User: What surface does this nanobody cover on its target, a four-helix bundle protein from the Patescibacteria group?

Target: MTKDKWHKMSLAQQMGNIGSEVYRLINSKEKGDSKSAQSSFIRALELIDLTIEDKRWKGRLFEILRLREIICNFYLDKNVYNVSVENLNKYFIPFALISNQRILQ

Starting nanobody: QVQLVESGGGLVQAGDSLRLACAASGITFSNYNMGWFRQAPGKEREYIARIRPYSGSTYYADSVKGRYTISRDNAKNTAYLQMNSLKPEDTANYYCAAASLLYFRFRESNIAYWGQGTQVTVSS

Computed backbone of the complex, before any changes:
Amino acid sequence: MTKDKWHKMSLAQQMGNIGSEVYRLINSKEKGDSKSAQSSFIRALELIDLTIEDKRWKGRLFEILRLREIICNFYLDKNVYNVSVENLNKYFIPFALISNQRILQ
Amino acid sequence: QVQLVESGGGLVQAGDSLRLACAASGITFSNYNMGWFRQAPGKEREYIARIRPYSGSTYYADSVKGRYTISRDNAKNTAYLQMNSLKPEDTANYYCAAASLLYFRFRESNIAYWGQGTQVTVSS
């Protein structure tokens, strides 16, 4: 994904794509599929780092950086934030709904 | 024990190229942003380049942009700095640095490990 193409997307589209990789990461870890978990983690980090660099979201940067830390700690099995799988998934649901609205137009 | 060992420094003429290597041991290399700093005599240490472990996304200071290329080989636990079109003002001790991927920003305050440095001297 190029920086230029990513920065043309809305925040909902960006977060929807990140959320898809996080859902795959969660499922892969639960199944013990470390190769798929690593692949999904790599893609999620690549995408969220592009979102952090998008100047349009400067007012939400603390939120996005916190999300990045939560994803990293989940992957690394660190018990720093005590964020449940359910709460992590719930964070992305509103963005997925907004993104699907555009498709249904 | 964590070690970052730089190599490839030396004395060269202006316009020459050099390639620095930073061999890492004692860490899971793919969990670290790798970067280079340099310090000329009597000056503060300058942050010059950084490469992320997965995306390969790079940063360069304006002083080296277009002349230096950072790379990494995760299979060899090694980061590289290709330095082209060297100038006398590039004379410095070059330090390899590693920071956890947990930190988005590559800053001195986030550096977990430093190399000992390798000297690059560019004569006119």
């Amino acid at each position: 994904m190029t920086k230029d193409k990513w920065h043309k997307m809305s925040l909902a589209q960006q977060m929807g794509n990140i959320g898809s990789e996080v859902y795959r990461l969660i499922n892969s870890k639960e199944k013990g599929d470390s190769k798929s978990a690593q692949s999904s983690f790599i893609r999620a980090l690549e995408l969220i780092d592009l979102t952090i660099e998008d100047k349009r979201w400067k007012g939400r940067l603390f939120e996005i950086l916190r999300l990045r830390e939560i994803i990293c700690n989940f992957y690394l099995d660190k018990n720093v934030y005590n964020v449940s799988v359910e709460n992590l998934n719930k964070y992305f649901i509103p963005f997925a709904l907004i993104s699907n609205q555009r498709i249904l137009q | 024990q964590v070690q970052l060992v730089e190599s490839g420094g030396g004395l060269v003429q202006a316009g020459d190229s050099l390639r620095l290597a930073c061999a890492a041991s004692g860490i899971t290399f793919s969990n670290y942003n790798m970067g280079w700093f340099r310090q000329a005599p009597g000056k503060e240490r300058e942050y010059i380049a950084r490469i992320r472990p997965y995306s390969g996304s790079t940063y360069y200071a304006d002083s080296v942009k277009g002349r230096y290329t950072i790379s990494r080989d995760n299979a060899k636990n090694t980061a590289y700095l290709q330095m082209n079109s060297l100038k006398p003002e590039d004379t410095a001790n070059y330090y390899c640095a590693a920071a956890s991927l947990l930190y988005f920003r590559f800053r001195e305050s986030n550096i977990a490990y430093w190399g000992q440095g390798t000297q690059v001297t560019v004569s006119s």

Reply: It covers a helical face mixing hydrophobic and charged residues. The nanobody's CDR2 lies by target Ile42 and Asp49, and its CDR3 by Ile52, Arg68, Cys72 and Leu76. Numbering is sequential along each chain. All structures and binding effects here are computed from a model of the interface, not measured.

User: With the starting nanobody as the reference, what does Arg52Ser+Arg105Tyr do?

Reply: It gives a poorer predicted binder, with no reliable pose. In the reference, Arg52 in CDR2 forms a salt bridge with target Asp49, while Arg105 in CDR3 only grazes Leu61. Losing that bridge may matter, but this trial cannot separate the mutations.

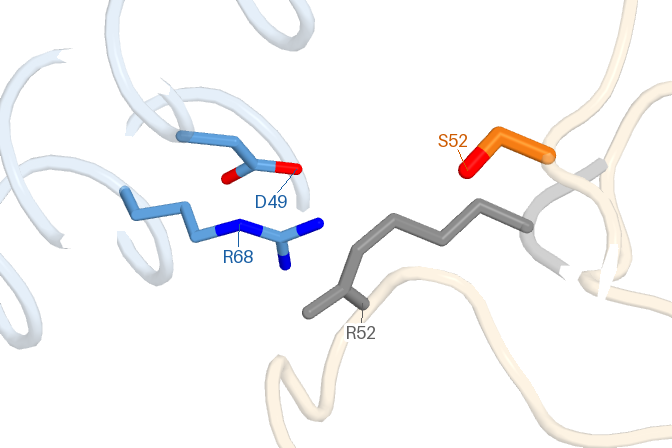
Arg52Ser near target Asp49 and Arg68, with the old side chain gray, the new orange and target residues blue. In every panel, a dashed line is a polar contact in that particular model; only those that persist from model to model count as bonds in the text.

User: And Tyr54Arg+Phe104Met?

Reply: Predicted binding is about unchanged, so the reference stays. In CDR2, Arg54 trades tyrosine's packing on target Ile42 for packing and a backbone hydrogen bond with Glu46, but nears the like-charged Arg43. In CDR3, Met104 keeps target Ile52 and Leu65 while losing Asp49 and Arg68. Gains and losses may cancel.

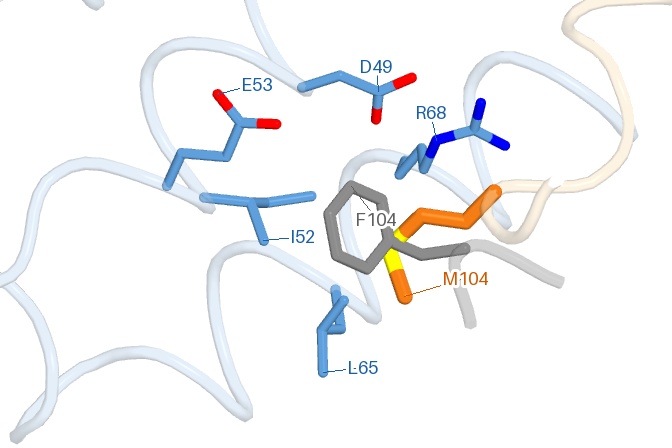
Phe104Met with target Asp49, Ile52, Leu65 and Arg68.

User: What about Tyr54Lys alone?

Reply: This variant is predicted to bind more weakly. The ring that rested on target Ile42 is gone, and no dependable pose emerges. Charge alone is a doubtful explanation, since arginine was tolerated here alongside Met104.

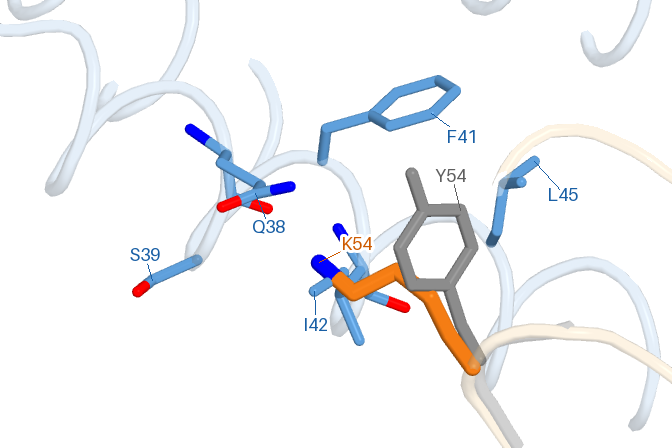
Tyr54Lys overlaid on the earlier pose, near target Phe41 and Ile42.

User: How does Arg52Lys+Tyr54Gly fare?

Reply: It is a poorer predicted binder, and its placement is uncertain. Lysine keeps the charge that paired with target Asp49, whereas glycine removes the side chain covering Ile42. Either mutation could be responsible.

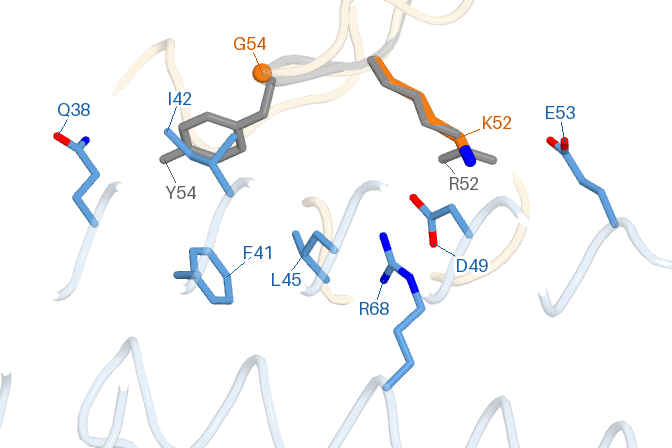
Arg52Lys+Tyr54Gly overlaid on the earlier pose, near target Ile42 and Asp49.

User: What does Ser30Asn do in CDR1?

Reply: Predicted binding holds about level, and the mutation is not kept. Serine had no steady contact and asparagine merely brushes target Ile42, as suits a position at the rim.

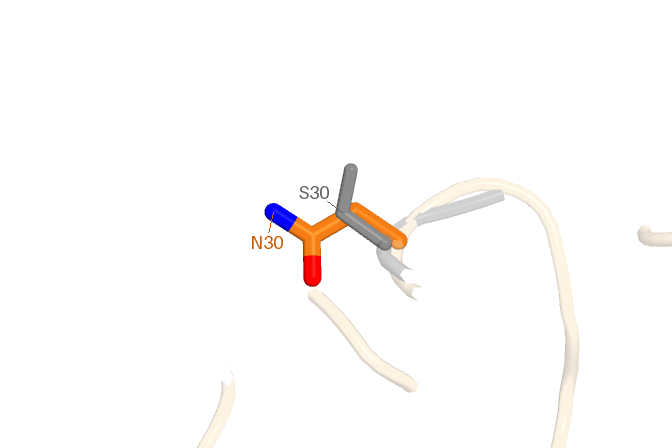
Ser30Asn, with the old binder overlaid on the new pose.

User: And Leu101Val in CDR3?

Reply: The nanobody is predicted to bind more tightly, and this becomes the reference. Valine keeps the backbone hydrogen bond to target Arg68 and adds packing on Ile42. Binder Asn31 gains a hydrogen bond to Gln38, while binder Arg52 gives up its Asp49 bridge and rests against Glu46. The shorter, branched side chain may let the loops settle better.

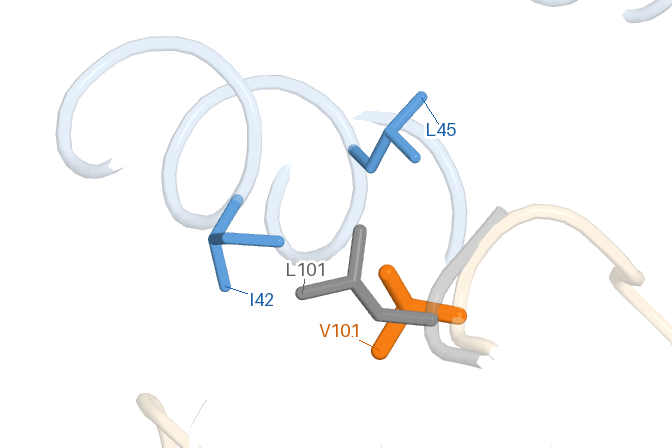
Leu101Val near target Ile42 and Leu45, with the old binder overlaid on the new pose.

User: What happens with Leu102His+Tyr103Gln?

Reply: The result is a far poorer predicted binder with no credible pose. In CDR3, Leu102 sat against target Phe41, Cys72 and Leu76, its backbone bonded to Arg68, whereas Tyr103 hardly reached Arg68. Polar histidine on that hydrophobic patch is the likelier cause, though it is not isolated.

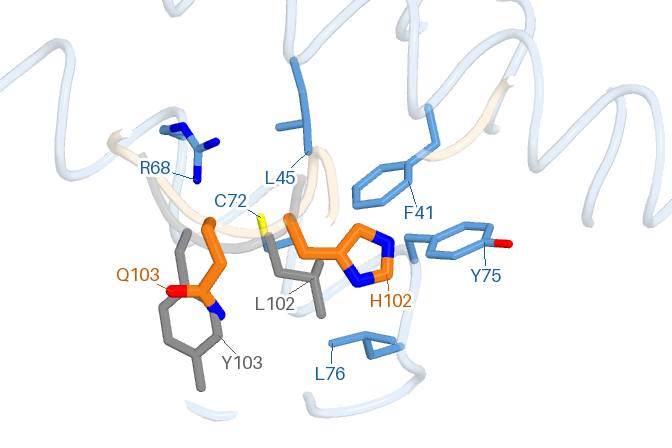
Leu102His+Tyr103Gln with target Phe41, Arg68, Cys72 and Leu76.

User: And Pro53Lys+Leu102Gln?

Reply: This pair is predicted to bind much more weakly, and the model cannot place it reliably. It removes the CDR2 proline lying against target Glu46 and puts an amide where leucine met the hydrophobic patch. Both could hurt.

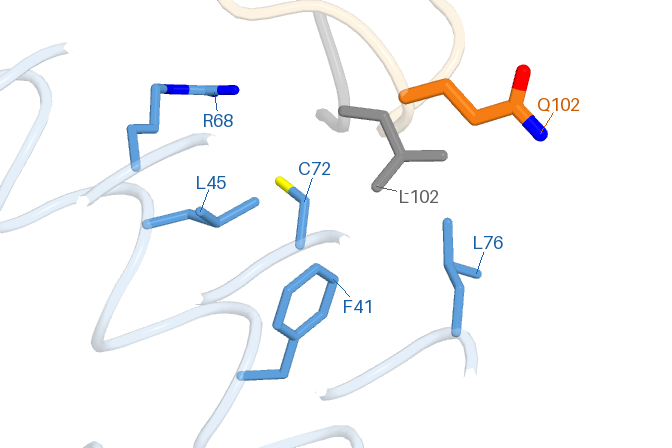
Leu102Gln overlaid on the earlier pose, near target Phe41, Cys72 and Leu76.

User: How about Pro53Arg+Leu102Phe?

Reply: That makes a poorer predicted binder. Phe102 keeps target Phe41, Leu76 and the Arg68 bond, but swaps Cys72 for Tyr75. Arg53 finds no steady partner, and binder Asn31 loses its bond to Gln38. A pose survives, perhaps because phenylalanine is hydrophobic and not excessively large.

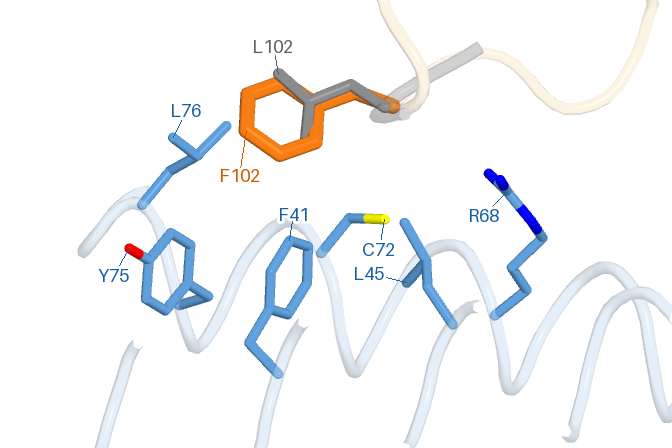
Leu102Phe with target Phe41, Cys72, Tyr75 and Leu76.

User: What does Leu102Trp do by itself?

Reply: It is predicted to bind far more weakly, with no trustworthy pose. As the only mutation, it shows how sensitive this position is. Tryptophan is probably too bulky for leucine's place among target Phe41, Cys72 and Leu76.

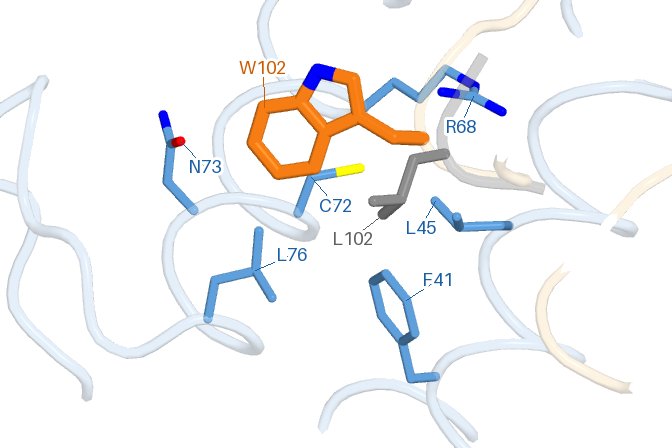
Leu102Trp with target Phe41, Cys72 and Leu76.

User: And Pro53Leu+Gly56Lys in CDR2?

Reply: The variant is a poorer predicted binder. Pro53 leaned on target Glu46 and Gly56 skimmed it, but neither replacement makes a lasting contact. Binder Tyr54 moves from target Arg43 to Ile42, and the Gln38 bond disappears. Proline and glycine may both help shape this turn.

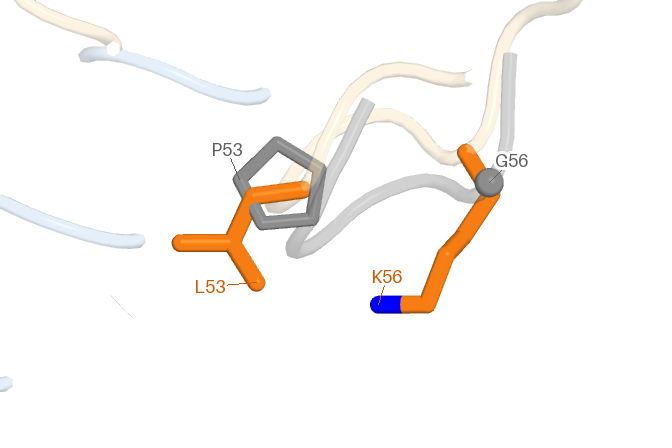
Pro53Leu+Gly56Lys, with the old binder overlaid on the new pose.

User: What comes of Tyr54Leu+Leu102Gly?

Reply: It is predicted to bind much more weakly, and no clear pose remains. In the reference, Tyr54 lies on target Arg43 and Glu46, and Leu102 covers the hydrophobic patch. Glycine has no side chain to cover it, though the tyrosine's loss may contribute too.

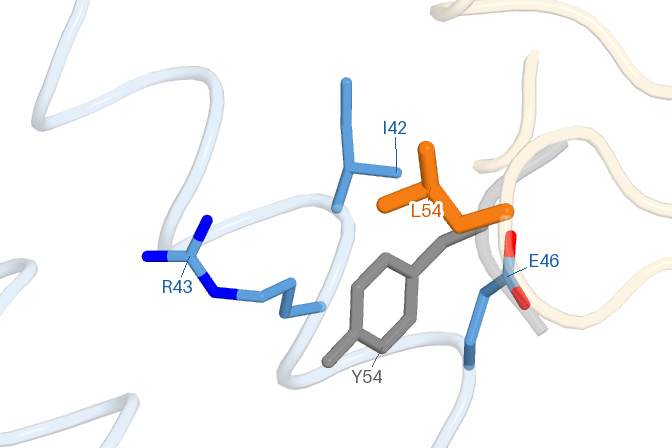
Tyr54Leu with target Ile42, Arg43 and Glu46.

User: And Pro53Gly+Phe104Pro?

Reply: A far poorer predicted binder results, without a settled pose. The pair removes proline's contact with target Glu46 and the ring spanning Asp49, Ile52 and Glu53. Loosening CDR2 while constraining CDR3 could also distort both loops.

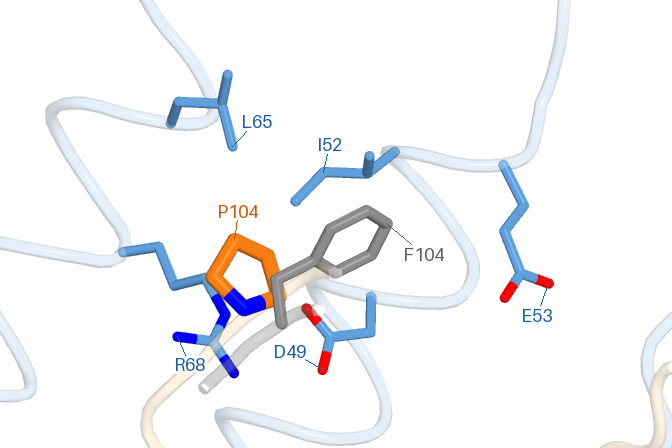
Phe104Pro with target Asp49, Ile52 and Glu53.

User: What about Val101Trp?

Reply: The nanobody is predicted to bind more weakly. Tryptophan keeps target Ile42 and the Arg68 bond and adds Phe41 and Leu45, yet binder Asn31 loses Gln38, Arg52 loses Glu46 and Tyr54 loses Arg43. Its bulk seems to shift the other loops, and their new contacts with target Leu50 and Glu53 apparently do not compensate.

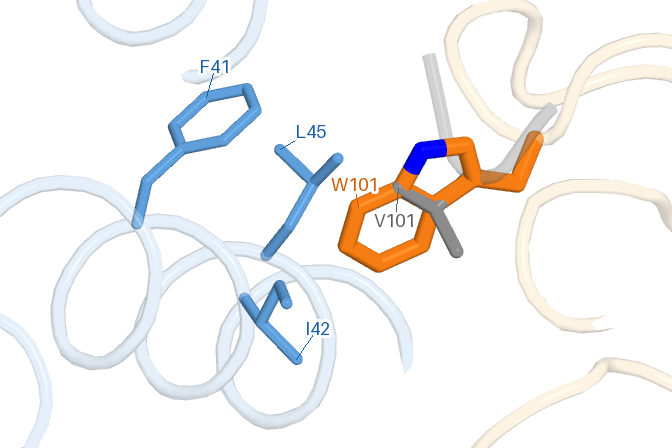
Val101Trp with target Phe41, Ile42 and Leu45.

User: How does Arg52Lys+Ser57Asn fare?

Reply: It is a far better predicted binder and becomes the reference. Arg52 had been bridging to target Glu53; lysine pairs with Asp49 instead, still resting on Glu46. Ser57 only grazed target Leu50, whereas asparagine hydrogen-bonds to the Met1 backbone and lies against Lys3. Binder Thr58 and Tyr59 also engage Lys3, and Tyr59 bonds to Glu53.

CDR2 thus reaches the target's N-terminus, which may explain the gain. Neither mutation earns sole credit, and Lys52 also appeared in a poorer variant, alongside Gly54.

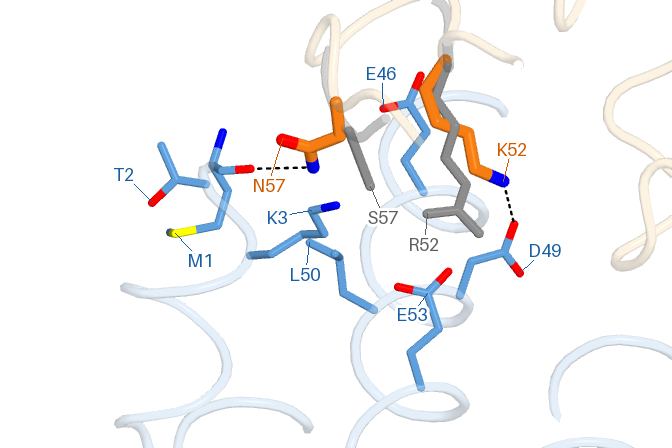
Arg52Lys+Ser57Asn with target Met1, Lys3, Asp49 and Glu53.

User: And Ser30Thr+Asn31Leu?

Reply: This pair is predicted to bind more tightly and becomes the reference. Leu31 gives up asparagine's hydrogen bond to target Gln38 but packs against both Gln38 and Ile42, while Thr30 only brushes them. Covering the hydrophobic Ile42 plausibly helps, though the mutations are not separated.

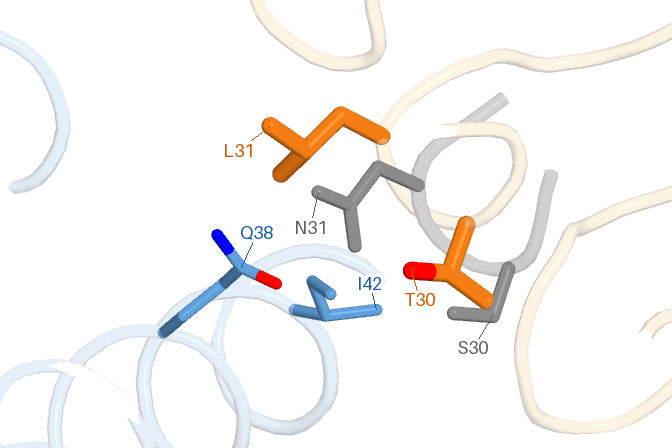
Ser30Thr+Asn31Leu with target Gln38 and Ile42.

User: Which design is best overall?

Reply: The one carrying Ser30Thr+Asn31Leu+Arg52Lys+Ser57Asn+Leu101Val, a far better predicted binder than the start, with a confidently modelled interface.

Final nanobody: QVQLVESGGGLVQAGDSLRLACAASGITFTLYNMGWFRQAPGKEREYIARIKPYSGNTYYADSVKGRYTISRDNAKNTAYLQMNSLKPEDTANYYCAAASVLYFRFRESNIAYWGQGTQVTVSS

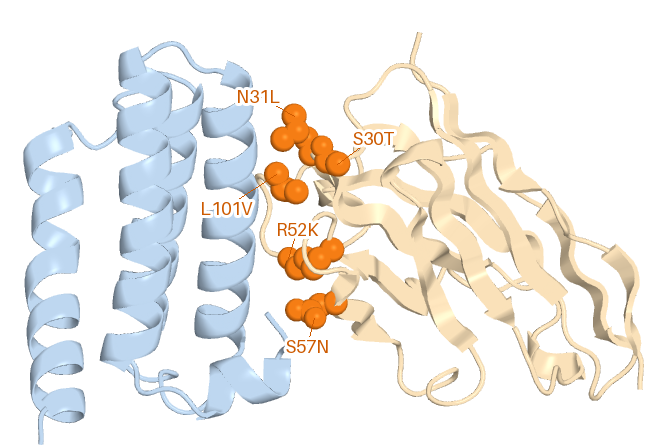
The final complex, with the target pale blue, the binder pale orange and side chains that differ from the start as orange spheres.

User: What does this target want from a binder?

Reply: In CDR3, the predictions favor compact Val101, Leu102 on the target's Phe41, Cys72 and Leu76 patch, and backbone bonds from both to Arg68, with Phe104 over Ile52. In CDR2, they favor positive Lys52 facing target Asp49, Pro53 and Tyr54 along Glu46 and Arg43, and hydrogen-bonding Asn57, Thr58 and Tyr59 toward the N-terminus and Glu53. In CDR1, they favor hydrophobic Leu31 by target Ile42, together with Thr30.

They disfavor tryptophan at binder position 101 or 102 and lysine at 54. Polar residues or glycine at 102, proline at 104 and replacements of Pro53 also look best avoided, though that evidence comes only from paired mutations.